The target was the acyl-CoA thioester hydrolase YbgC from Acetobacteraceae.

Target sequence: MTTHSIDFRIYYEDTDAGGIVYHARYLAFAERARTEAIRSLGMPASSLQEEYGLVFVVRDARLAYKMPLKLDDIVTVTTRLIDLRAASCRLDQLCTRGDDICAQVEVGLACVKVSDGRPARFPPLWRDLLQKLASKG

Starting minibinder sequence: GYEVIYFKLSDEFLQEVVKNGLAKNYVEVFVEIFNELIKKAGEKSVYEFTSKEFSKEFKKYLKRLNQ

Computed backbone of the complex, before any changes:
């Protein structure tokens, strides 16, 4: 078991006037998915800030949209770690509806100080957690 | 049919968001800005957005939030 998955139901708030999910909503689904991947390893979303004064921010992304999602669909977001550096990481987050690949999100995250937004190294426990998303758990 | 979106944000943009107290709302703020950029770009097979474009939209977002 080398990846984490979570399901989301598509609601009206996620869709545009044409009845398909807004392109930007896929980043929100991806954020929720990686938050839950880390939670499943033992760390609630708030702990990085509360214990260390740090936060993850999206620094870069490549989003490939292959098939639209619509109202009432269930999207599964699967998260895996591609690369881990001292103050940043890269995740591959795949959005599927059943067997159909709907979108692929590759995201670069930076670890930054809440106080000034400057880069900071991952705390050792957090580095170890992120590494587990790459390897068999 | 594929649509592909790329972006890379500068350290200055990231620091600006954090300095405005929006670090824990970063994804929400980002999604709003991104949606506005896509609407303005129109129909394209490939979108590439710059940190300057994000900063411009972020300033508009701040005005709406603070008003």
């Amino acid at each position: 078991m080398t990846t984490h998955s979570i399901d989301f139901r598509i609601y009206y708030e996620d869709t545009d006037a044409g009845g398909i999910v807004y392109h930007a909503r896929y980043l929100a689904f991806a954020e929720r998915a990686r938050t839950e991947a880390i939670r499943s390893l033992g760390m609630p979303a708030s702990s990085l800030q509360e214990e260390y004064g740090l936060v993850f921010v999206v620094r870069d992304a490549r989003l490939a949209y292959k098939m639209p999602l619509k109202l009432d669909d269930i999207v599964t977001v699967t998260t895996r770690l591609i690369d881990l550096r001292a103050a940043s990481c890269r995740l591959d987050q795949l959005c599927t509806r059943g067997d159909d690949i709907c979108a692929q999100v590759e995201v670069g995250l930076a670890c930054v100080k809440v106080s000034d937004g400057r880069p900071a190294r991952f705390p050792p426990l957090w580095r170890d957690l992120l590494q587990k998303l790459a390897s068999k758990g | 049919g594929y649509e592909v979106i790329y972006f890379k944000l500068s350290d200055e943009f990231l620091q600006e968001v954090v300095k405005n107290g929006l670090a824990k709302n970063y994804v929400e703020v980002f999604v709003e800005i991104f949606n506005e950029l896509i609407k303005k770009a129109g129909e394209k097979s490939v979108y590439e957005f710059t940190s300057k474009e994000f900063s411009k939209e972020f300033k508009k977002y701040l005005k709406r939030l603070n008003q």

However plausible, the structures and binding effects described here were computed, not measured.

The first candidate introduced G1D+L9S into the starting design, which served as the current lead. In the binder, G1 grazed target Y65 and K66, while the strand residue L9 lay against target R59 and shared a backbone hydrogen bond with it. With G1D+L9S, the binder's predicted hold on the target loosened. D1 stayed peripheral, and S9 kept the backbone bond and added a hydrogen bond to the backbone of target V58, but no longer packed against R59. That lost packing may have mattered, although neither mutation was tested alone.

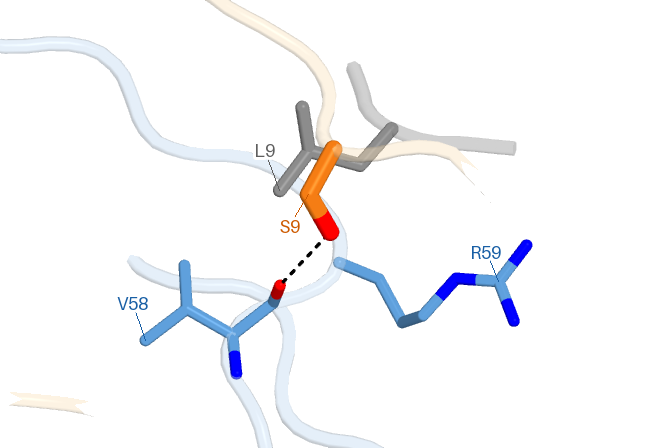
L9S is shown with target V58 and R59, with the old side chain in gray, the new one in orange and target residues in blue. Each close-up shows one of several predicted models, with close polar atoms joined by dashes; the text follows the consensus of the predictions, so the two can differ.

K24E altered a binder loop residue that only brushed target Q49. Predicted affinity after K24E was essentially unchanged. The glutamate settled against Q49 and hydrogen-bonded to it, while binder V31 lost touch with target A28. The new bond probably did little more than replace bonds to water, and the mutation was not kept.

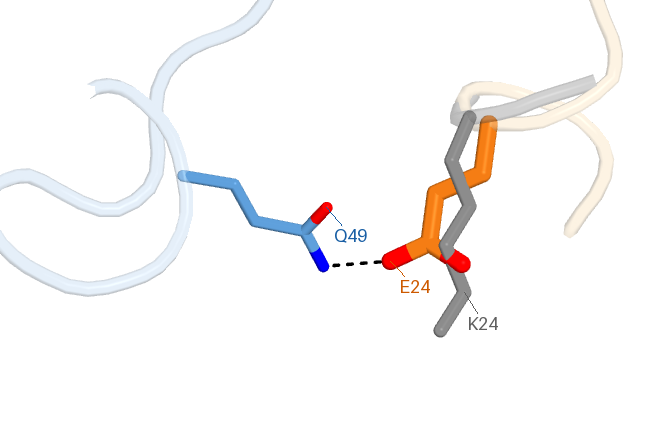
K24E is shown with target Q49.

L14E changed a leucine in the binder's first helix that rested on target V57 and R59. According to the structural model, L14E greatly decreased binding. The binder could no longer be placed reliably on the target, so no new contacts could be assigned. The likely cause was the cost of putting a charge against the nonpolar V57, even with an arginine nearby.

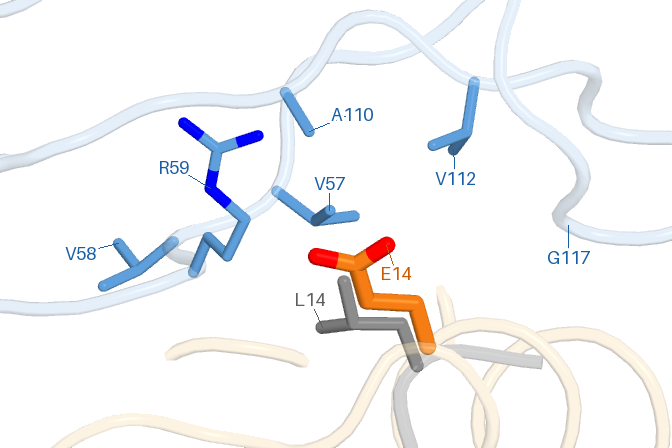
L14E is shown among target V57, V58, R59, A110, V112 and G117.

E3I replaced a binder strand residue that hydrogen-bonded to target H23 and met target Y65 through both packing and backbone pairing. With E3I, the modelled grip on the target stayed about the same. Isoleucine preserved both interactions with Y65 but gave up the bond to H23, which suggested that this bond contributed little. The starting design remained the current lead.

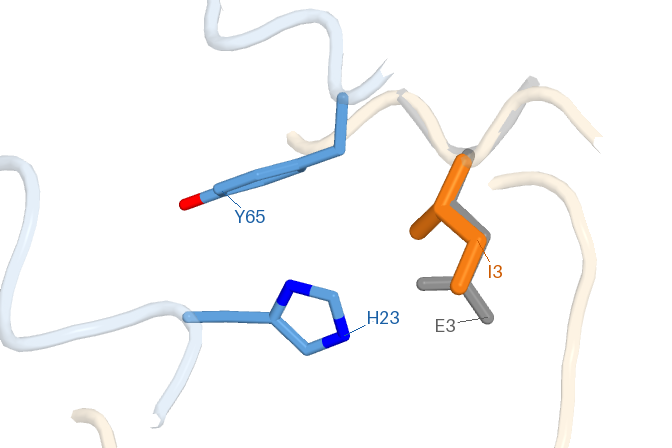
E3I is shown with target H23 and Y65.

The next candidate combined Y6W+K19N. On the binder's strand, Y6 leaned on target R62 and hydrogen-bonded to it, and in the first helix K19 just reached target D116. Computed affinity after Y6W+K19N hardly moved. W6 still lay against R62, without the hydrogen bond, and N19 made no lasting contact. Elsewhere, binder Q15 traded packing against target G117 for a bond to the D116 backbone. These exchanges were apparently minor or offsetting, and the pair was set aside.

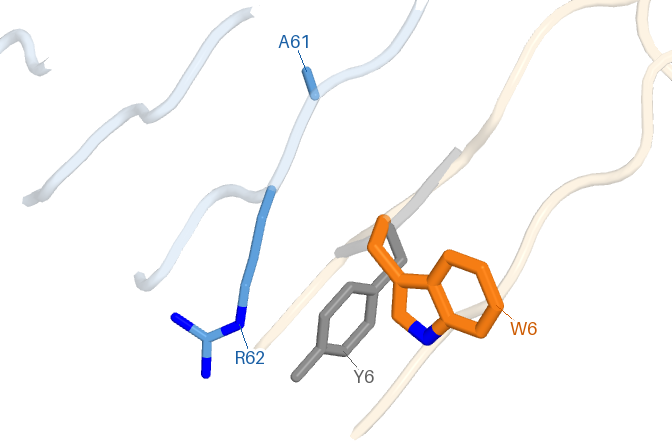
Y6W is shown with target A61 and R62.

L14I exchanged the binder leucine lying on target V57 and R59 for its isomer. The model indicated that L14I increased binding, and this candidate became the current lead. I14 touched the same two residues, so the contacts alone did not explain the gain. Isoleucine branches closer to the backbone and may have fitted this surface more snugly while keeping it nonpolar.

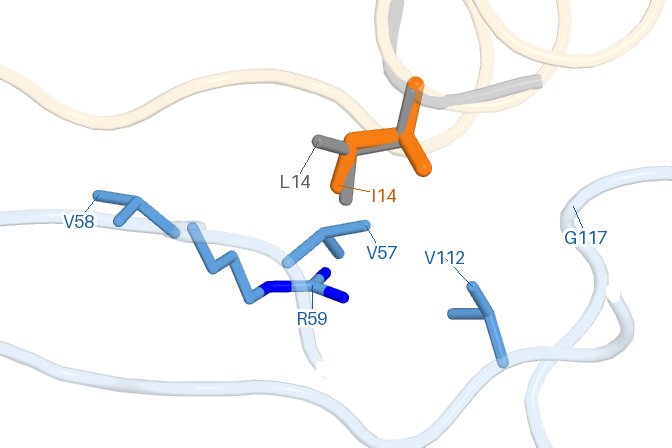
L14I is shown among target V57, V58, R59, V112 and G117.

A23Y enlarged a binder loop residue that, in the current lead, sat against target V114. With A23Y, the predicted hold was much as before. Tyrosine retained V114 and added packing and a hydrogen bond with target Q49, but binder K24 lost Q49 and binder V18 lost target D116. The larger ring seemed to redistribute contacts without net benefit, and it was not carried forward.

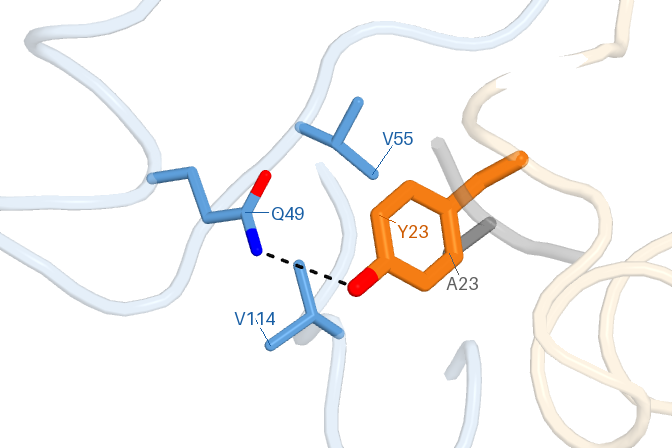
A23Y is shown with target Q49, V55 and V114.

F34L altered the binder's second helix, where the phenylalanine ring met A24 and L27 on a target helix. Predicted affinity after F34L improved, and the current lead now carried L14I+F34L. L34 kept only the contact with A24, while binder F7 gained one with target L27. A smaller hydrophobic side chain may have allowed the binder's helix and strand to settle better around this patch.

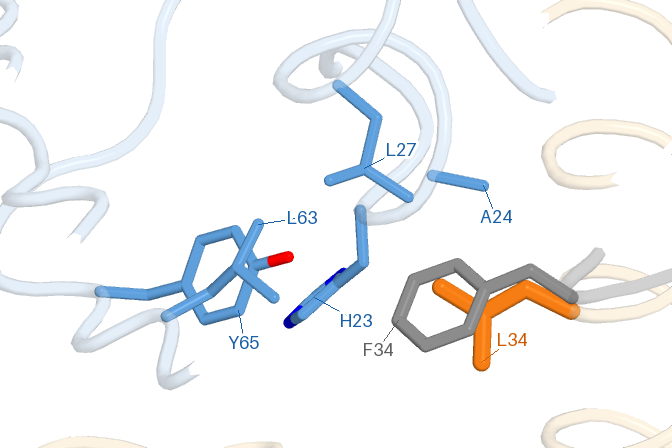
F34L is shown among target H23, A24, L27, L63 and Y65.

E3R reversed the charge of the binder strand residue that engaged target H23 and Y65. In the model, E3R left binding largely unaffected. Arginine hydrogen-bonded to H23 and maintained the backbone pairing with Y65, and a salt bridge appeared between binder E28 and target R25. Tolerance of either charge, as well as isoleucine, implied that position 3 worked mainly through its backbone. The glutamate was retained.

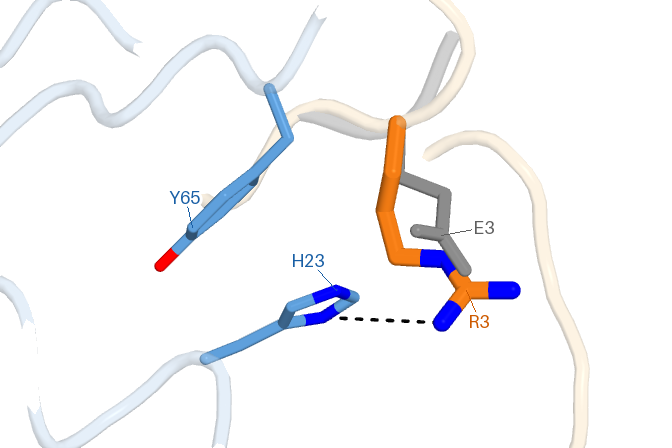
E3R is shown with target H23 and Y65.

Y2E+F30L changed two separate parts of the binder. Y2, in the N-terminal loop, lay against target Y65 and K66, whereas F30, in the second helix, made only glancing contact with target V58. With Y2E+F30L, the computed hold tightened greatly, and both mutations joined the current lead. E2 packed against target A64 and K66 and formed a salt bridge with the lysine, while L30 now rested on V58. Either charge pairing or improved hydrophobic fit could have been responsible, and this candidate alone could not separate them.

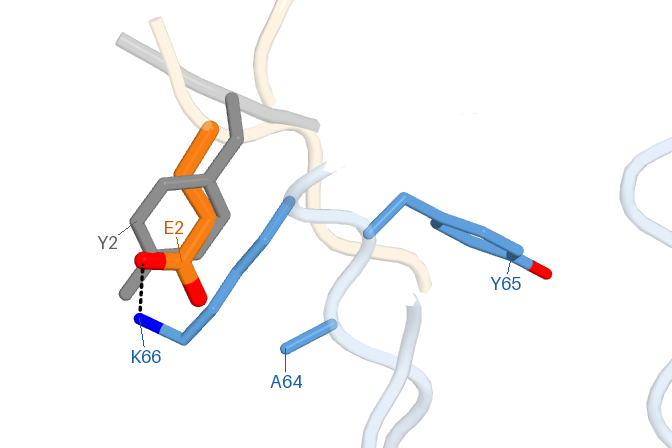
Y2E is shown with target A64, Y65 and K66.

E2Y restored the binder's original tyrosine in place of the glutamate that touched target A64 and paired with target K66. Expected affinity after E2Y was about the same. Y2 lay against K66 with no salt bridge, so that bridge appeared dispensable. Because L30 was still present, the comparison pointed to F30L as the main source of the preceding gain, perhaps because leucine fitted against target V58 better than a rigid ring did. The current lead kept E2.

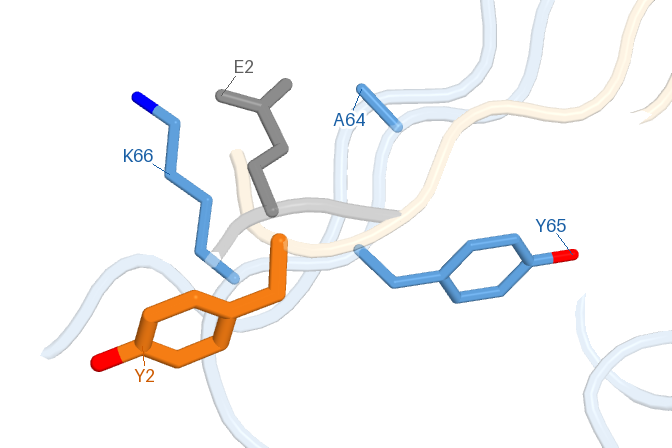
E2Y is shown with target A64, Y65 and K66.

I5V shortened a binder strand residue that contacted target H23, L63 and Y65 and paired with the L63 backbone. According to the model, I5V made little difference to binding. Valine held on to L63 and Y65, including the backbone bond, and binder I38 took up contact with H23. The smaller branched side chain probably covered enough of this patch, but it offered no advantage and I5 stayed.

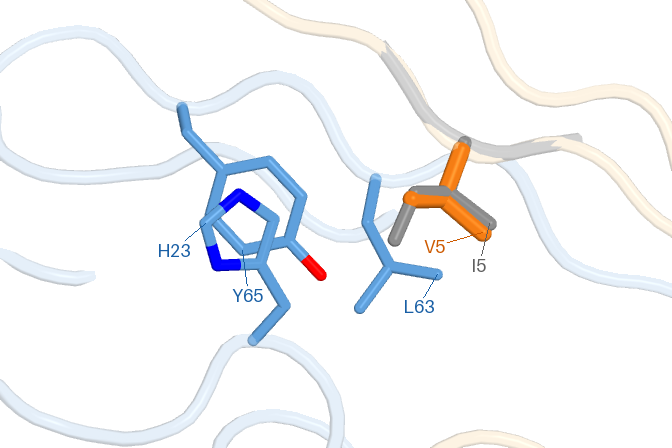
I5V is shown with target H23, L63 and Y65.

F7W+V31D altered the binder's strand and second helix together. F7 touched target L27, V58 and A61 and paired with the A61 backbone, while V31 sat on target A24. With F7W+V31D, the predicted hold weakened. W7 kept the backbone bond but exchanged V58 for target L63, against which binder I5 no longer packed, and D31 remained on A24. The larger ring may have disturbed its neighbor, or the carboxylate may have been poorly suited to a nonpolar contact. Their effects were not separated, and both were dropped.

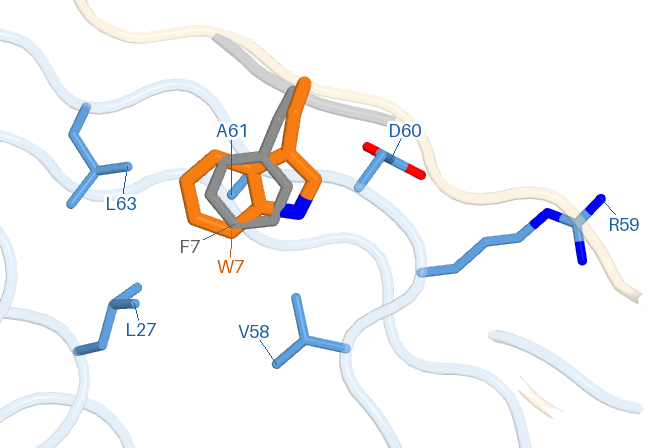
F7W is shown among target L27, V58, R59, D60, A61 and L63.

L9D+I14Y changed two binder residues beside target R59: L9 paired with its backbone, and I14 packed against it and target V57. Modelled affinity after L9D+I14Y was sharply reduced. D9 kept the backbone pairing, and Y14 reached further, to target V112 and G117, hydrogen-bonding to the G117 backbone. However, binder Q15 and K19 lost their contacts with target G117 and D116, respectively. Tyrosine may have pushed the first helix off this loop, though aspartate, which generally favors strands poorly, could also have contributed. Neither was kept.

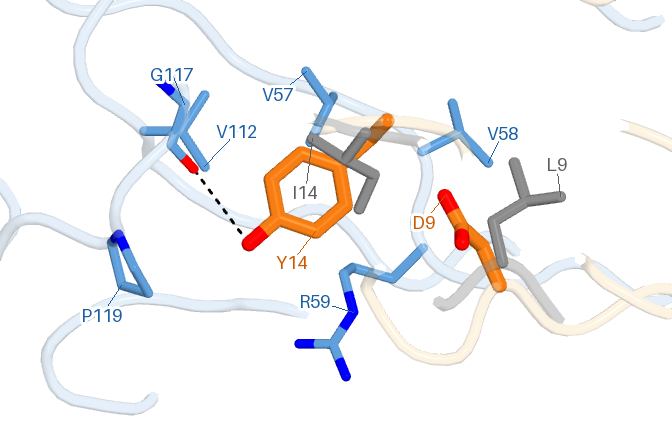
L9D+I14Y is shown among target V57, V58, R59, V112, G117 and P119.

K19R replaced a lysine in the binder's first helix that rested on target D116 in the current lead. The model suggested that K19R left binding about where it was. Arginine maintained the contact with D116 but also lay close to the positively charged target R118. Attraction and repulsion may have roughly balanced, and the lysine was retained.

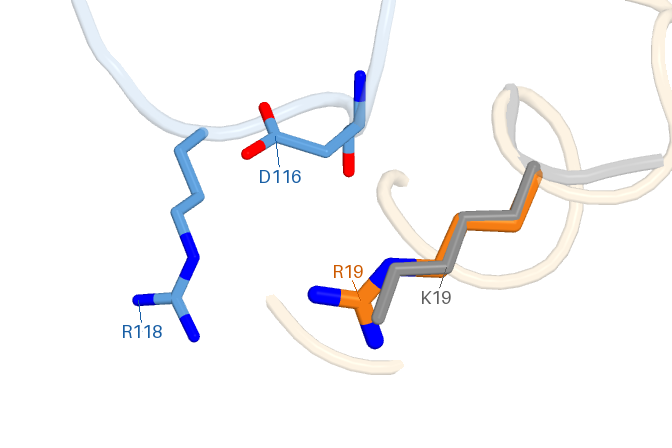
K19R is shown with target D116 and R118.

E3N placed a shorter, neutral side chain at the binder position that packed against target H23 and Y65 and hydrogen-bonded to both. With E3N, the predicted hold was effectively unchanged. Asparagine lost H23 but preserved the packing and backbone bond with Y65, again consistent with side-chain identity mattering little here. The mutation was not adopted.

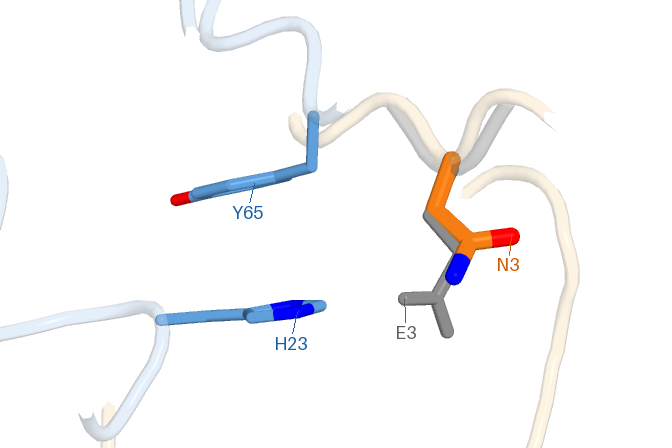
E3N is shown with target H23 and Y65.

The best design overall carried Y2E+L14I+F30L+F34L. It was predicted to bind far better than the starting design, and its interface was modelled with confidence.

Final minibinder sequence: GEEVIYFKLSDEFIQEVVKNGLAKNYVEVLVEILNELIKKAGEKSVYEFTSKEFSKEFKKYLKRLNQ

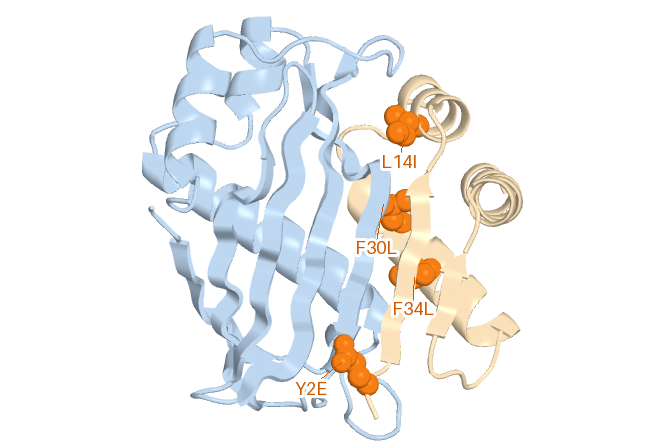
The final complex is shown with the target in pale blue, the binder in pale orange and the side chains of Y2E+L14I+F30L+F34L as orange spheres.

Taken together, the predictions favored a binder whose strand paired with the target's, joining the backbones of binder positions 3, 5, 7 and 9 to target Y65, L63, A61 and R59, respectively. Position 3 accepted varied side chains, and position 5 took isoleucine or valine. Binder F7, L9 and V31 were best retained, although their replacements were tested only alongside other mutations. Binder Y26, which lay on target V57 and V58 and hydrogen-bonded to the V58 backbone, was never varied.

The predicted gains came from medium-sized aliphatic side chains on the binder's helices: isoleucine at 14 against target V57 and R59, leucine at 30 against target V58, and leucine at 34 against target A24. The models disfavored a negative charge at 14 and preferred leucine to phenylalanine at 30 and 34. With less certainty, they argued against larger rings at 7 and 14 and small polar or acidic residues at 9 and 31. Added hydrogen bonds or salt bridges at binder loop positions 2, 23 and 24 brought no clear benefit, so what the predictions favored most was well-fitted hydrophobic packing beside an intact strand pairing.